# Nanobody substitutions against a plasmid stabilization protein

A glutamate stood at the center of the binding site, an acidic side chain amid the alanines of a helical face. The target was a plasmid stabilization protein from Hyphomicrobiales, possibly just one domain of it, and the binder was a nanobody. All structures and binding outcomes here came from computation, and none was measured.

Target sequence: MIYYLLPRAEEDIEQIGDYLAERSPPAAARLVEAFHEKWLRLTHFPHLGIEREDIMPGIQHVVVADYVALYRVTEEGIEIVRVFHGHRHITAGHL

Starting nanobody: QVQLQESGGGLVQPGGSLRLSCAASGRTISGYLMSWFRQAPGKEREFVAVALAFIGRTFYADSVQGRFTVSRDDAKNTVYLQMNSLKPEDTAVYYCAIGDPRDYRSNEYYWGQGTQVTVSS

Here is the predicted structure of the unmutated complex.
């Protein structure tokens, strides 16, 4: 099983990394790596996350640092849909 | 136990180039953050560059962006720092460091012994 990021998820992580790198490049590096390490873990344990049917059928979330990552388990693997700051109220329109 | 050995330091004129190497032993660097830090006399150790473990992304301190390039060769268990357009303010002891990406909130590193870089006319 593999993982892949939808384009918006790639943009989310890039923006998070760039924002943090303006303040602390080493902190940005650790956070970006923590995301990818979590994605790899999901390829071994696809249902680690919490189901978020309130957002959309089949959506789950996991937490990395102060961020919430939304993902789906597909026939192709782990699909990373979006990454948001953890205090944000998430709705289907954000996807 | 991991041991990190830096090499490639020396005396160079302003505008010159150096390539530092950091050979690791006792542990594979695969799966770990590989960083460079530096410390000038009387100053705190400061971050220079990092090569991520899982993807080919790198991050740099503002003071070296565009002049320095970090790279890694996990098969050789070695990380490199290519330093171009060197300035007197780059004079420092350069340290290689290994960090665990799973502990993203930790500032804990295992450090090499350092290699001196001196940029002077």
């Amino acid at each position: 099983m593999i993982y892949y990021l939808l384009p918006r998820a790639e943009e989310d992580i890039e923006q998070i990394g760039d924002y943090l790198a303006e303040r602390s490049p080493p902190a940005a590096a650790r956070l970006v790596e923590a995301f990818h390490e979590k994605w790899l873990r999901l390829t071994h344990f696809p249902h680690l996350g919490i189901e978020r049917e309130d957002i959309m059928p089949g959506i789950q979330h996991v937490v990395v640092a102060d961020y919430v990552a939304l993902y789906r388990v597909t026939e192709e693997g782990i699909e990373i849909v979006r990454v948001f700051h953890g205090h944000r109220h998430i709705t289907a329109g954000h996807l | 136990q991991v041991q990190l050995q830096e090499s490639g330091g020396g005396l160079v004129q302003p505008g010159g180039s150096l390539r530092l190497s950091c050979a690791a032993s006792g542990r594979t660097i695969s799966g770990y953050l590989m960083s460079w830090f530096r410390q000038a006399p009387g100053k705190e150790r400061e971050f220079v560059a990092v090569a991520l473990a899982f993807i080919g992304r790198t991050f740099y301190a503002d003071s070296v962006q565009g002049r320095f390039t970090v790279s890694r060769d996990d098969a050789k268990n070695t990380v490199y720092l290519q330093m171009n357009s060197l300035k007197p303010e780059d004079t420092a002891v350069y340290y290689c460091a290994i960090g665990d990406p799973r502990d993203y909130r930790s500032n804990e590193y295992y450090w090499g012994q350092g290699t001196q870089v001196t940029v002077s006319s």

Residues were numbered sequentially along each chain, without an antibody scheme. The glutamate was the target's E33, one helical turn from its R30. The binder's CDR2 lay across the target's A29, V32, E33 and H36, while CDR3 gathered around R30. Each variant was built from, and compared with, the best design so far, called the parent sequence. Every substitution was in the binder.

## L33→S + S106→G + Y109→N

L33 in CDR1 rested against the target's R30 and E33. In CDR3, the backbone of S106 hydrogen-bonded to R30, and Y109 grazed the target's P26 and R30. Checked in silico, this variant looked like a large downgrade. No reliable pose emerged, perhaps because three smaller side chains left R30 poorly supported.

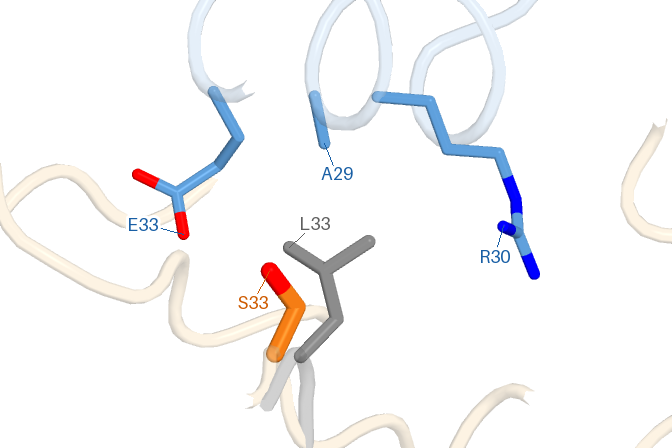
L33→S, overlaid on the parent's pose near target A29, R30 and E33, with the old side chain gray, the new one orange and target residues blue. Each close-up shows one of several predicted models, with close polar atoms joined by dashes; the text follows the consensus of the predictions, so the two can differ.

## L52→I + R102→L

L52 in CDR2 covered the target's A29, V32 and E33, and R102 in CDR3 leaned on its E37. The variant was predicted to bind far less strongly than the parent sequence. It had no dependable placement. Isoleucine's branch near the backbone, or the loss of positive charge beside a glutamate, could have been responsible.

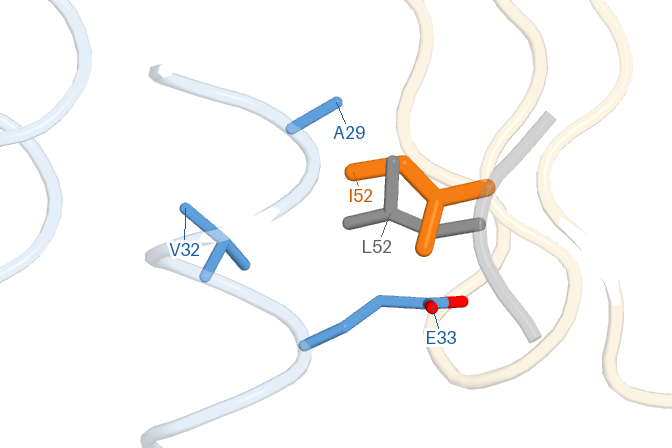
L52→I beside target A29, V32 and E33.

## I55→V + F59→L + Y104→Q

In CDR2, I55 touched the target's H36, and F59 covered its A21, A28 and A29. Y104 in CDR3 lay against target R30, A34 and A65. The computed outcome was a steep decline in binding. The complex was too uncertain to read, but alanines expose a shallow nonpolar surface that smaller side chains may have covered poorly.

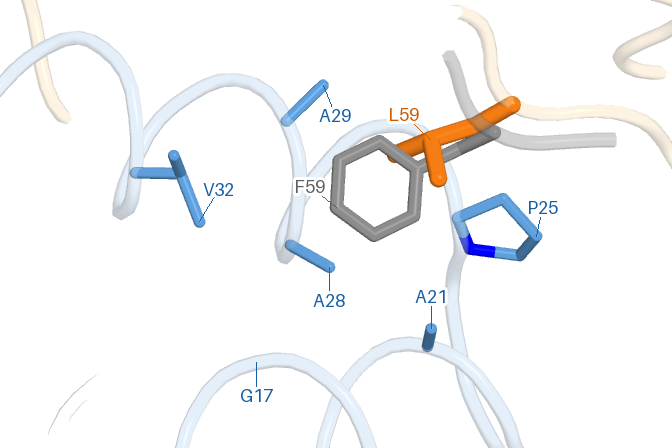
F59→L near target A21, P25, A28 and A29.

## F54→Y + P101→A

F54 in CDR2 contacted the target's E33 and E37, with a backbone hydrogen bond to E33. P101 in CDR3 also pressed on E33. With these substitutions in place, predicted binding was stronger, and the variant became the parent sequence.

Y54 kept those contacts and reached the target's H36, while A101 only brushed E33 and E37. The binder's D103 lost its backbone bond to target R30. Tyrosine's hydroxyl may have suited this polar patch, though removing proline's constraint could also have helped.

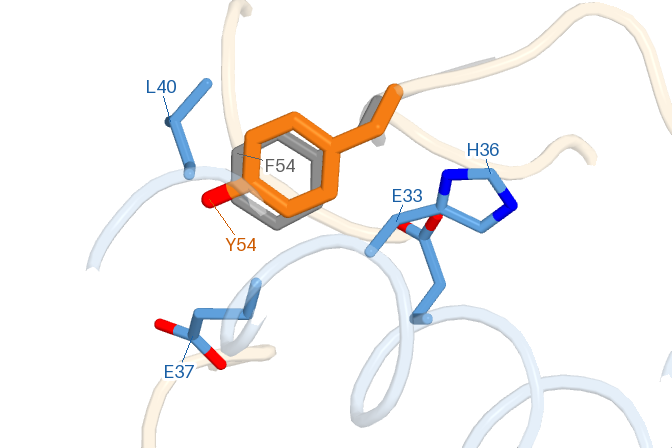
F54→Y among target E33, H36, E37 and L40.

## L52→I + Y104→W

L52 sat on the target's A29, V32 and E33, and Y104 on its R30 and A65. Of the two designs, the parent sequence was by far the better predicted binder.

I52 kept leucine's partners, and W104 added contact with target A34 and a backbone bond to R30. A101 settled against target E33, but Y54 lost its backbone bond there. These contacts did not explain so large a drop.

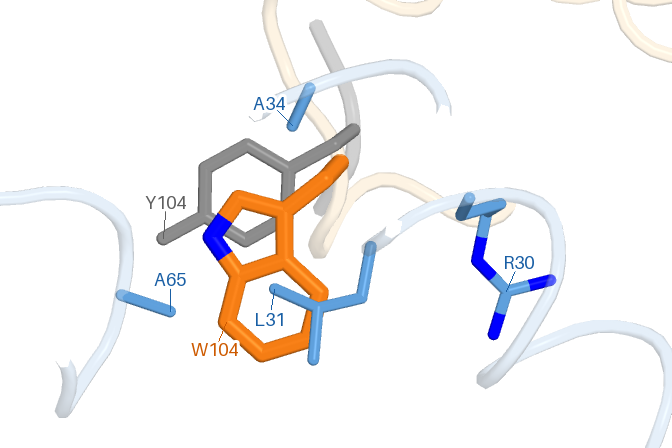
Y104→W near target R30, A34 and A65.

## L52→F + A53→S

L52 occupied the target's A29/V32/E33 patch, and the backbone of neighboring A53 bonded to E33. Modelled engagement of the target waned sharply. No credible pose was found. A phenyl ring may have been too bulky where CDR2 approached the helix so closely.

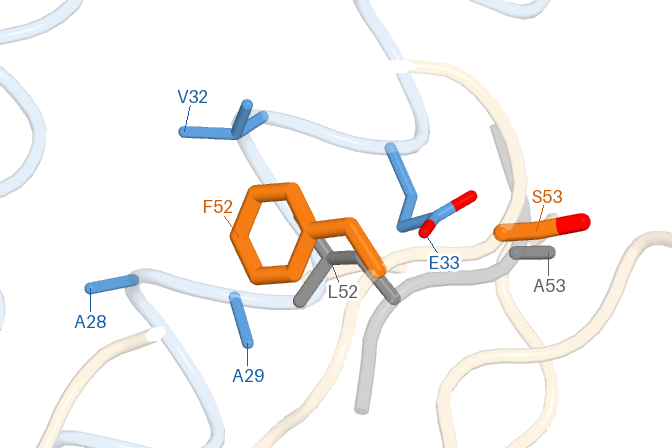
L52→F + A53→S beside target A29, V32 and E33.

## Y54→I + Y104→N + Y109→T

Y54 spanned the target's E33, H36 and E37, Y104 met its R30 and A65, and Y109 skimmed its P26 and R30. On computational checking, the variant looked far worse. It found no settled orientation, plausibly because replacing three rings removed too much flat packing surface.

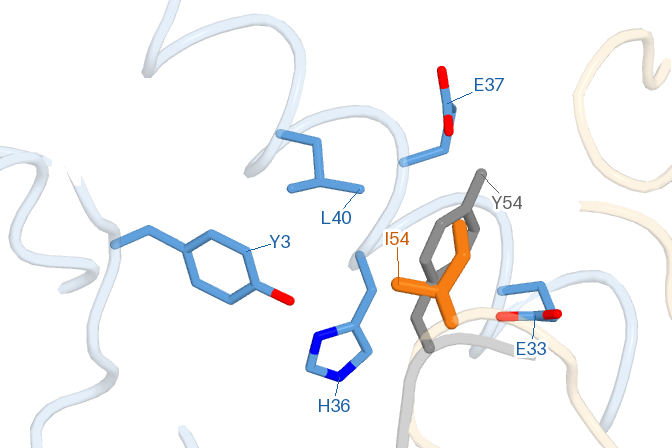
Y54→I near target E33, H36 and E37.

## L52→F + I55→G + N107→A

L52 met the target's A29, V32 and E33, I55 met its H36, and N107 in CDR3 grazed its R30. This variant was expected to bind much less strongly than the parent sequence. Its position stayed uncertain. Glycine left no side chain for H36 and may have loosened a loop also carrying extra bulk.

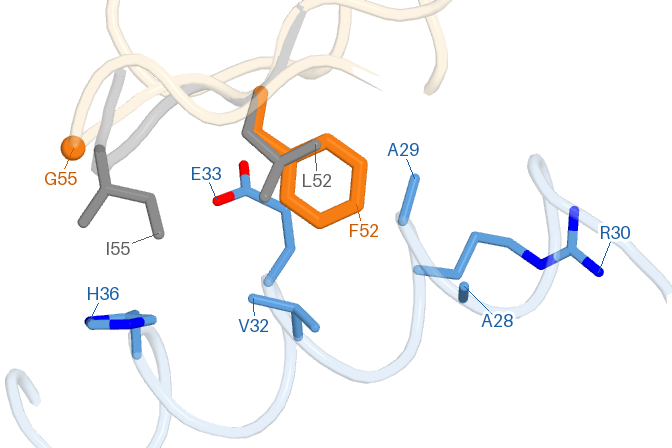
L52→F + I55→G, overlaid on the parent's pose near target A29, V32, E33 and H36.

## L52→F + A53→Y + Y54→E

These consecutive CDR2 residues all contacted the target's E33: L52 by packing, A53 through its backbone, and Y54 in both ways. The result was a large predicted decline, without a trustworthy pose. Two new rings could have crowded the helix, and E54 may have been repelled by the target's E33 and E37.

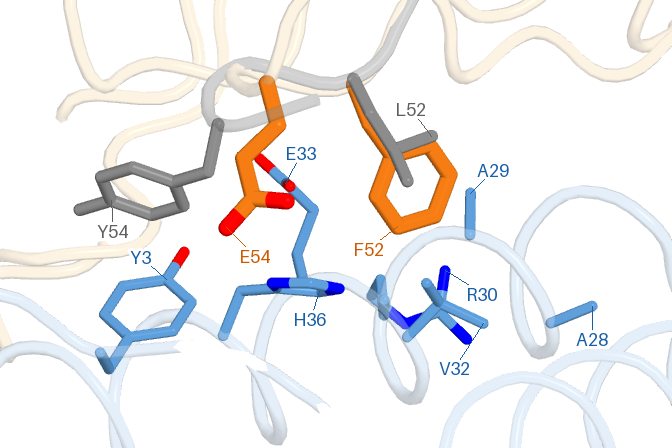
L52→F + Y54→E, overlaid on the parent's pose near target A29, V32, E33 and H36.

## G99→S + D100→S + Y104→W

G99 and D100 in CDR3 had no persistent target contact in this parent, while Y104 lay on the target's R30 and A65. With the three substitutions in place, computed binding was stronger, and this variant became the parent sequence.

W104 again reached target A34 and made a backbone bond to R30, while neither serine steadily touched the target. R57 in CDR2 gained a hydrogen bond to the backbone of target E14, and A101 packed against E33. The broad indole plausibly suited arginine's long side chain and the nearby alanines, but the serines may also have reshaped the loop. W104's return hinted that I52 had caused their earlier joint setback.

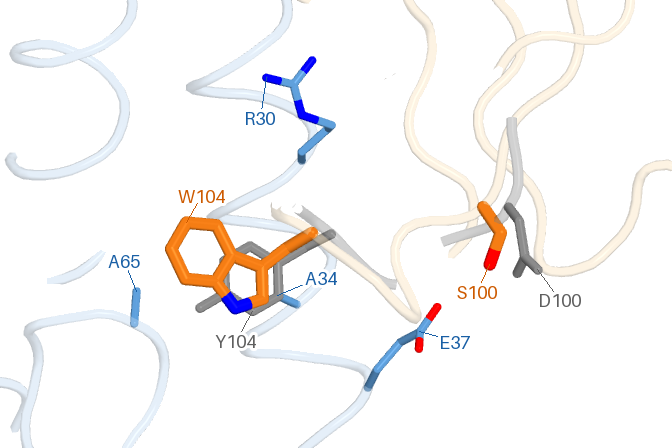
Y104→W + D100→S near target R30, A34, E37 and A65.

## L52→F + Y54→F + S106→Q

L52 covered the target's A29, V32 and E33, Y54 lay along its E33, H36 and E37, and S106 now only brushed its R30. Between the two designs, the prediction strongly favored the parent sequence. The variant lacked a convincing pose. Since the starting design had accommodated F54, F52 or Q106 seemed likelier causes.

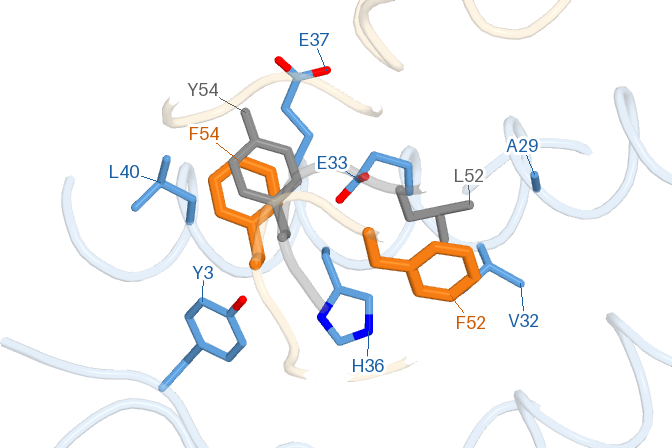
Y54→F + L52→F near target A29, V32, E33, H36 and E37.

## Y54→H + F59→R + A101→T

Y54 and A101 both touched the target's E33, and F59 covered its A21, P25, A28 and A29. Predicted engagement fell steeply, and no stable placement emerged. Arginine on that nonpolar patch, with no countercharge there, was one plausible cause.

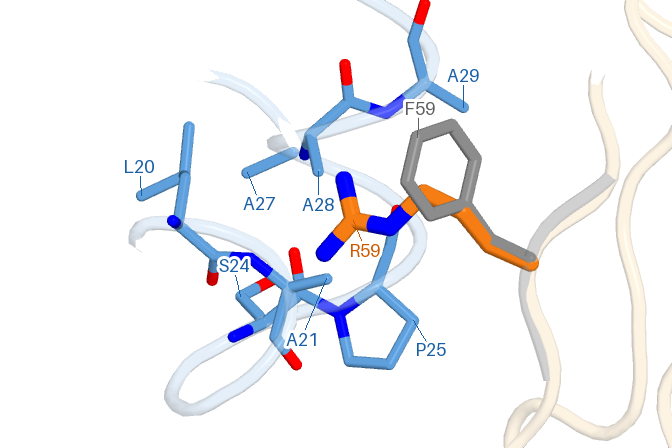
F59→R, overlaid on the parent's pose near target A21, P25, A28 and A29.

## Y54→S + R57→Y

Y54 rested on the target's E33, H36 and E37. R57 formed a salt bridge with target D18, packed against G17 and bonded to the E14 backbone. In silico, the variant looked like a major downgrade.

S54 hydrogen-bonded to target E33 but lost the ring's packing, and Y57 merely grazed V32. F59 lost target A21 and P25, although Y109 gained a bond to R30. The new bonds apparently could not replace the lost salt bridge and packing.

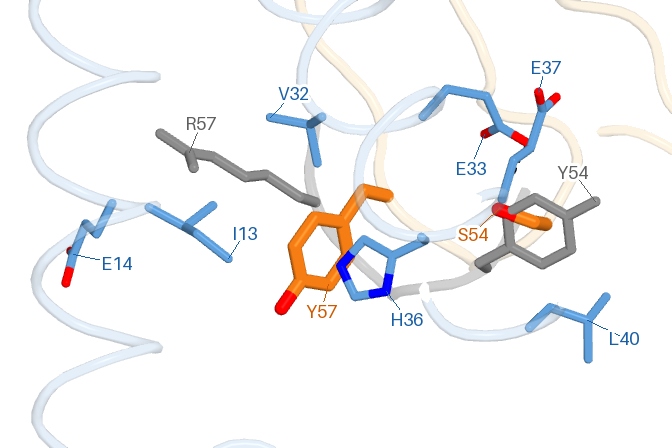
Y54→S + R57→Y near target E14, V32, E33, H36 and E37.

## L52→G + A53→P + N107→Q

L52 filled the target's A29/V32/E33 patch, A53's backbone bonded to E33, and N107 now hydrogen-bonded to target R30. The variant was modelled as binding far less strongly than the parent sequence.

G52 scarcely reached E33, while P53 and Q107 packed against their partners without the hydrogen bonds. I55 gained target V32 and a backbone bond to E33, and R102 met E37, but A101 lost E33. Glycine's missing side chain and proline's missing amide hydrogen probably outweighed the gains.

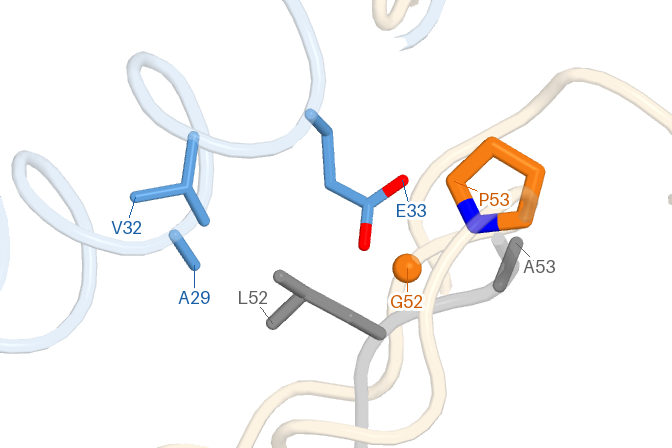
L52→G + A53→P beside target A29, V32 and E33.

## L33→F + Y54→F

L33 lay against the target's R30 and E33, and Y54 against its E33, H36 and E37. The predicted outcome was a severe decline, with no reliable complex. F33 may have crowded the helix, though the lost hydroxyl could also have mattered.

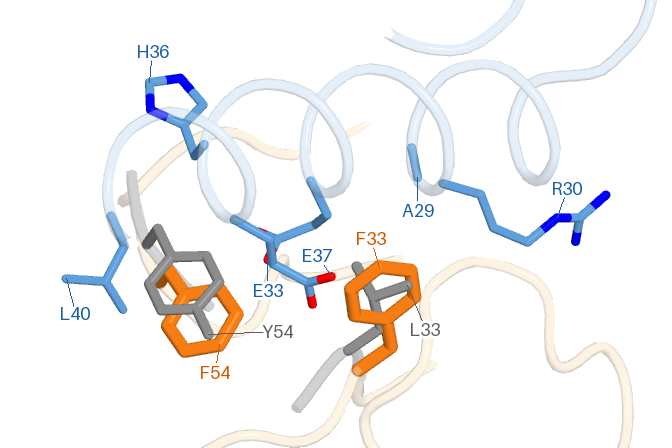
Y54→F + L33→F near target R30, E33, H36 and E37.

## L52→F + S100→D

L52 contacted the target's A29, V32 and E33, while S100 had no lasting partner. With this pair in place, computed binding was much weaker, and the pose was unresolved. Earlier parents had carried D100, so crowding by F52 was the likelier explanation.

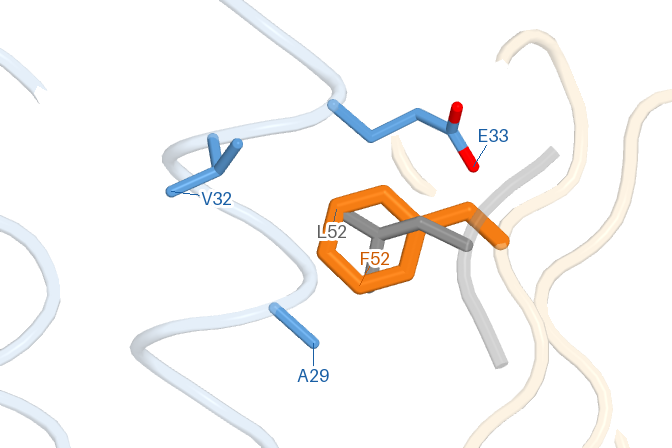
L52→F beside target A29, V32 and E33.

## L52→F + R57→S

L52 sat over the target's A29, V32 and E33, and R57 reached its E14, G17 and D18. Of the two designs, the parent sequence was predicted to bind much better. The variant could not be placed with confidence. Beyond any crowding by F52, serine could not supply the salt bridge to D18.

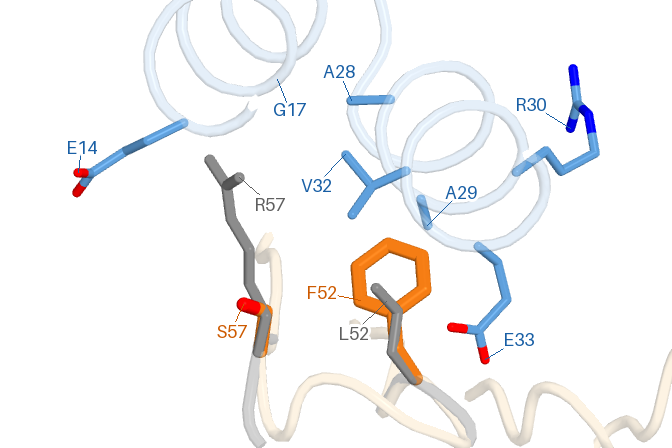
L52→F + R57→S, overlaid on the parent's pose near target E14, G17, A29, V32 and E33.

## L33→Q + A53→L

L33 touched the target's R30 and E33, and A53's backbone bonded to E33. Modelled engagement weakened greatly.

The binder shifted: Q33 retained only E33, and L53 made no steady contact. The binder's G31 and Y32 picked up target H36 and E37, respectively. L52 lost E33, while Y54 traded E33 and E37 for V32. Added bulk at position 53 may have pushed CDR2 out of register.

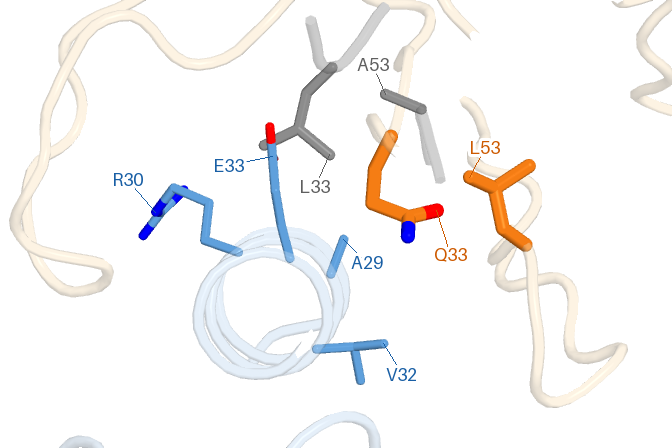
L33→Q + A53→L near target A29, R30, V32 and E33.

## The final design and what the target wants

The best design carried F54→Y + G99→S + D100→S + P101→A + Y104→W. It was predicted to bind far better than the start, with moderate confidence in its interface.

Final nanobody: QVQLQESGGGLVQPGGSLRLSCAASGRTISGYLMSWFRQAPGKEREFVAVALAYIGRTFYADSVQGRFTVSRDDAKNTVYLQMNSLKPEDTAVYYCAISSARDWRSNEYYWGQGTQVTVSS

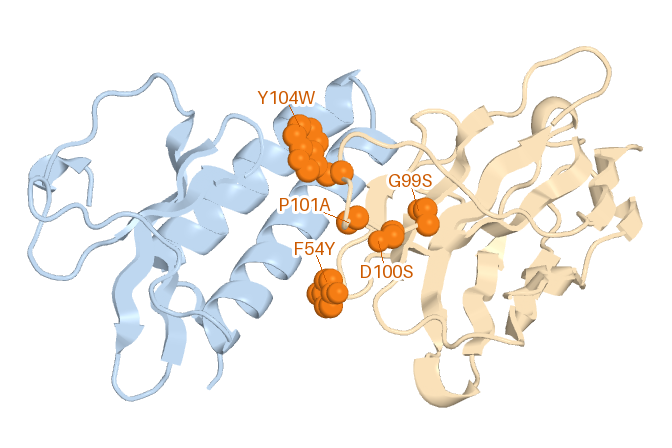
The final complex, with the target pale blue, the binder pale orange and side chains that differ from the start as orange spheres.

No substitution was tested alone, so these preferences remain inferences. Around the target's E33, the predictions favored leucines at binder positions 33 and 52, small alanines at 53 and 101, and a backbone hydrogen bond from 53. They favored tyrosine at 54 and isoleucine at 55 beside target H36, and tryptophan at 104 over target R30, A34 and A65, with N107 bonding to R30. F47, V50 and F59 provided nonpolar cover for the target's alanine and proline patch, while R57 supplied positive charge for its D18.

The predictions disfavored every variant that replaced L52, enlarged A53, removed R57 or took the aromatic ring from position 59 or 104. Overall, they favored keeping the close fit of CDR2 intact, with broad rings at the edges of the site.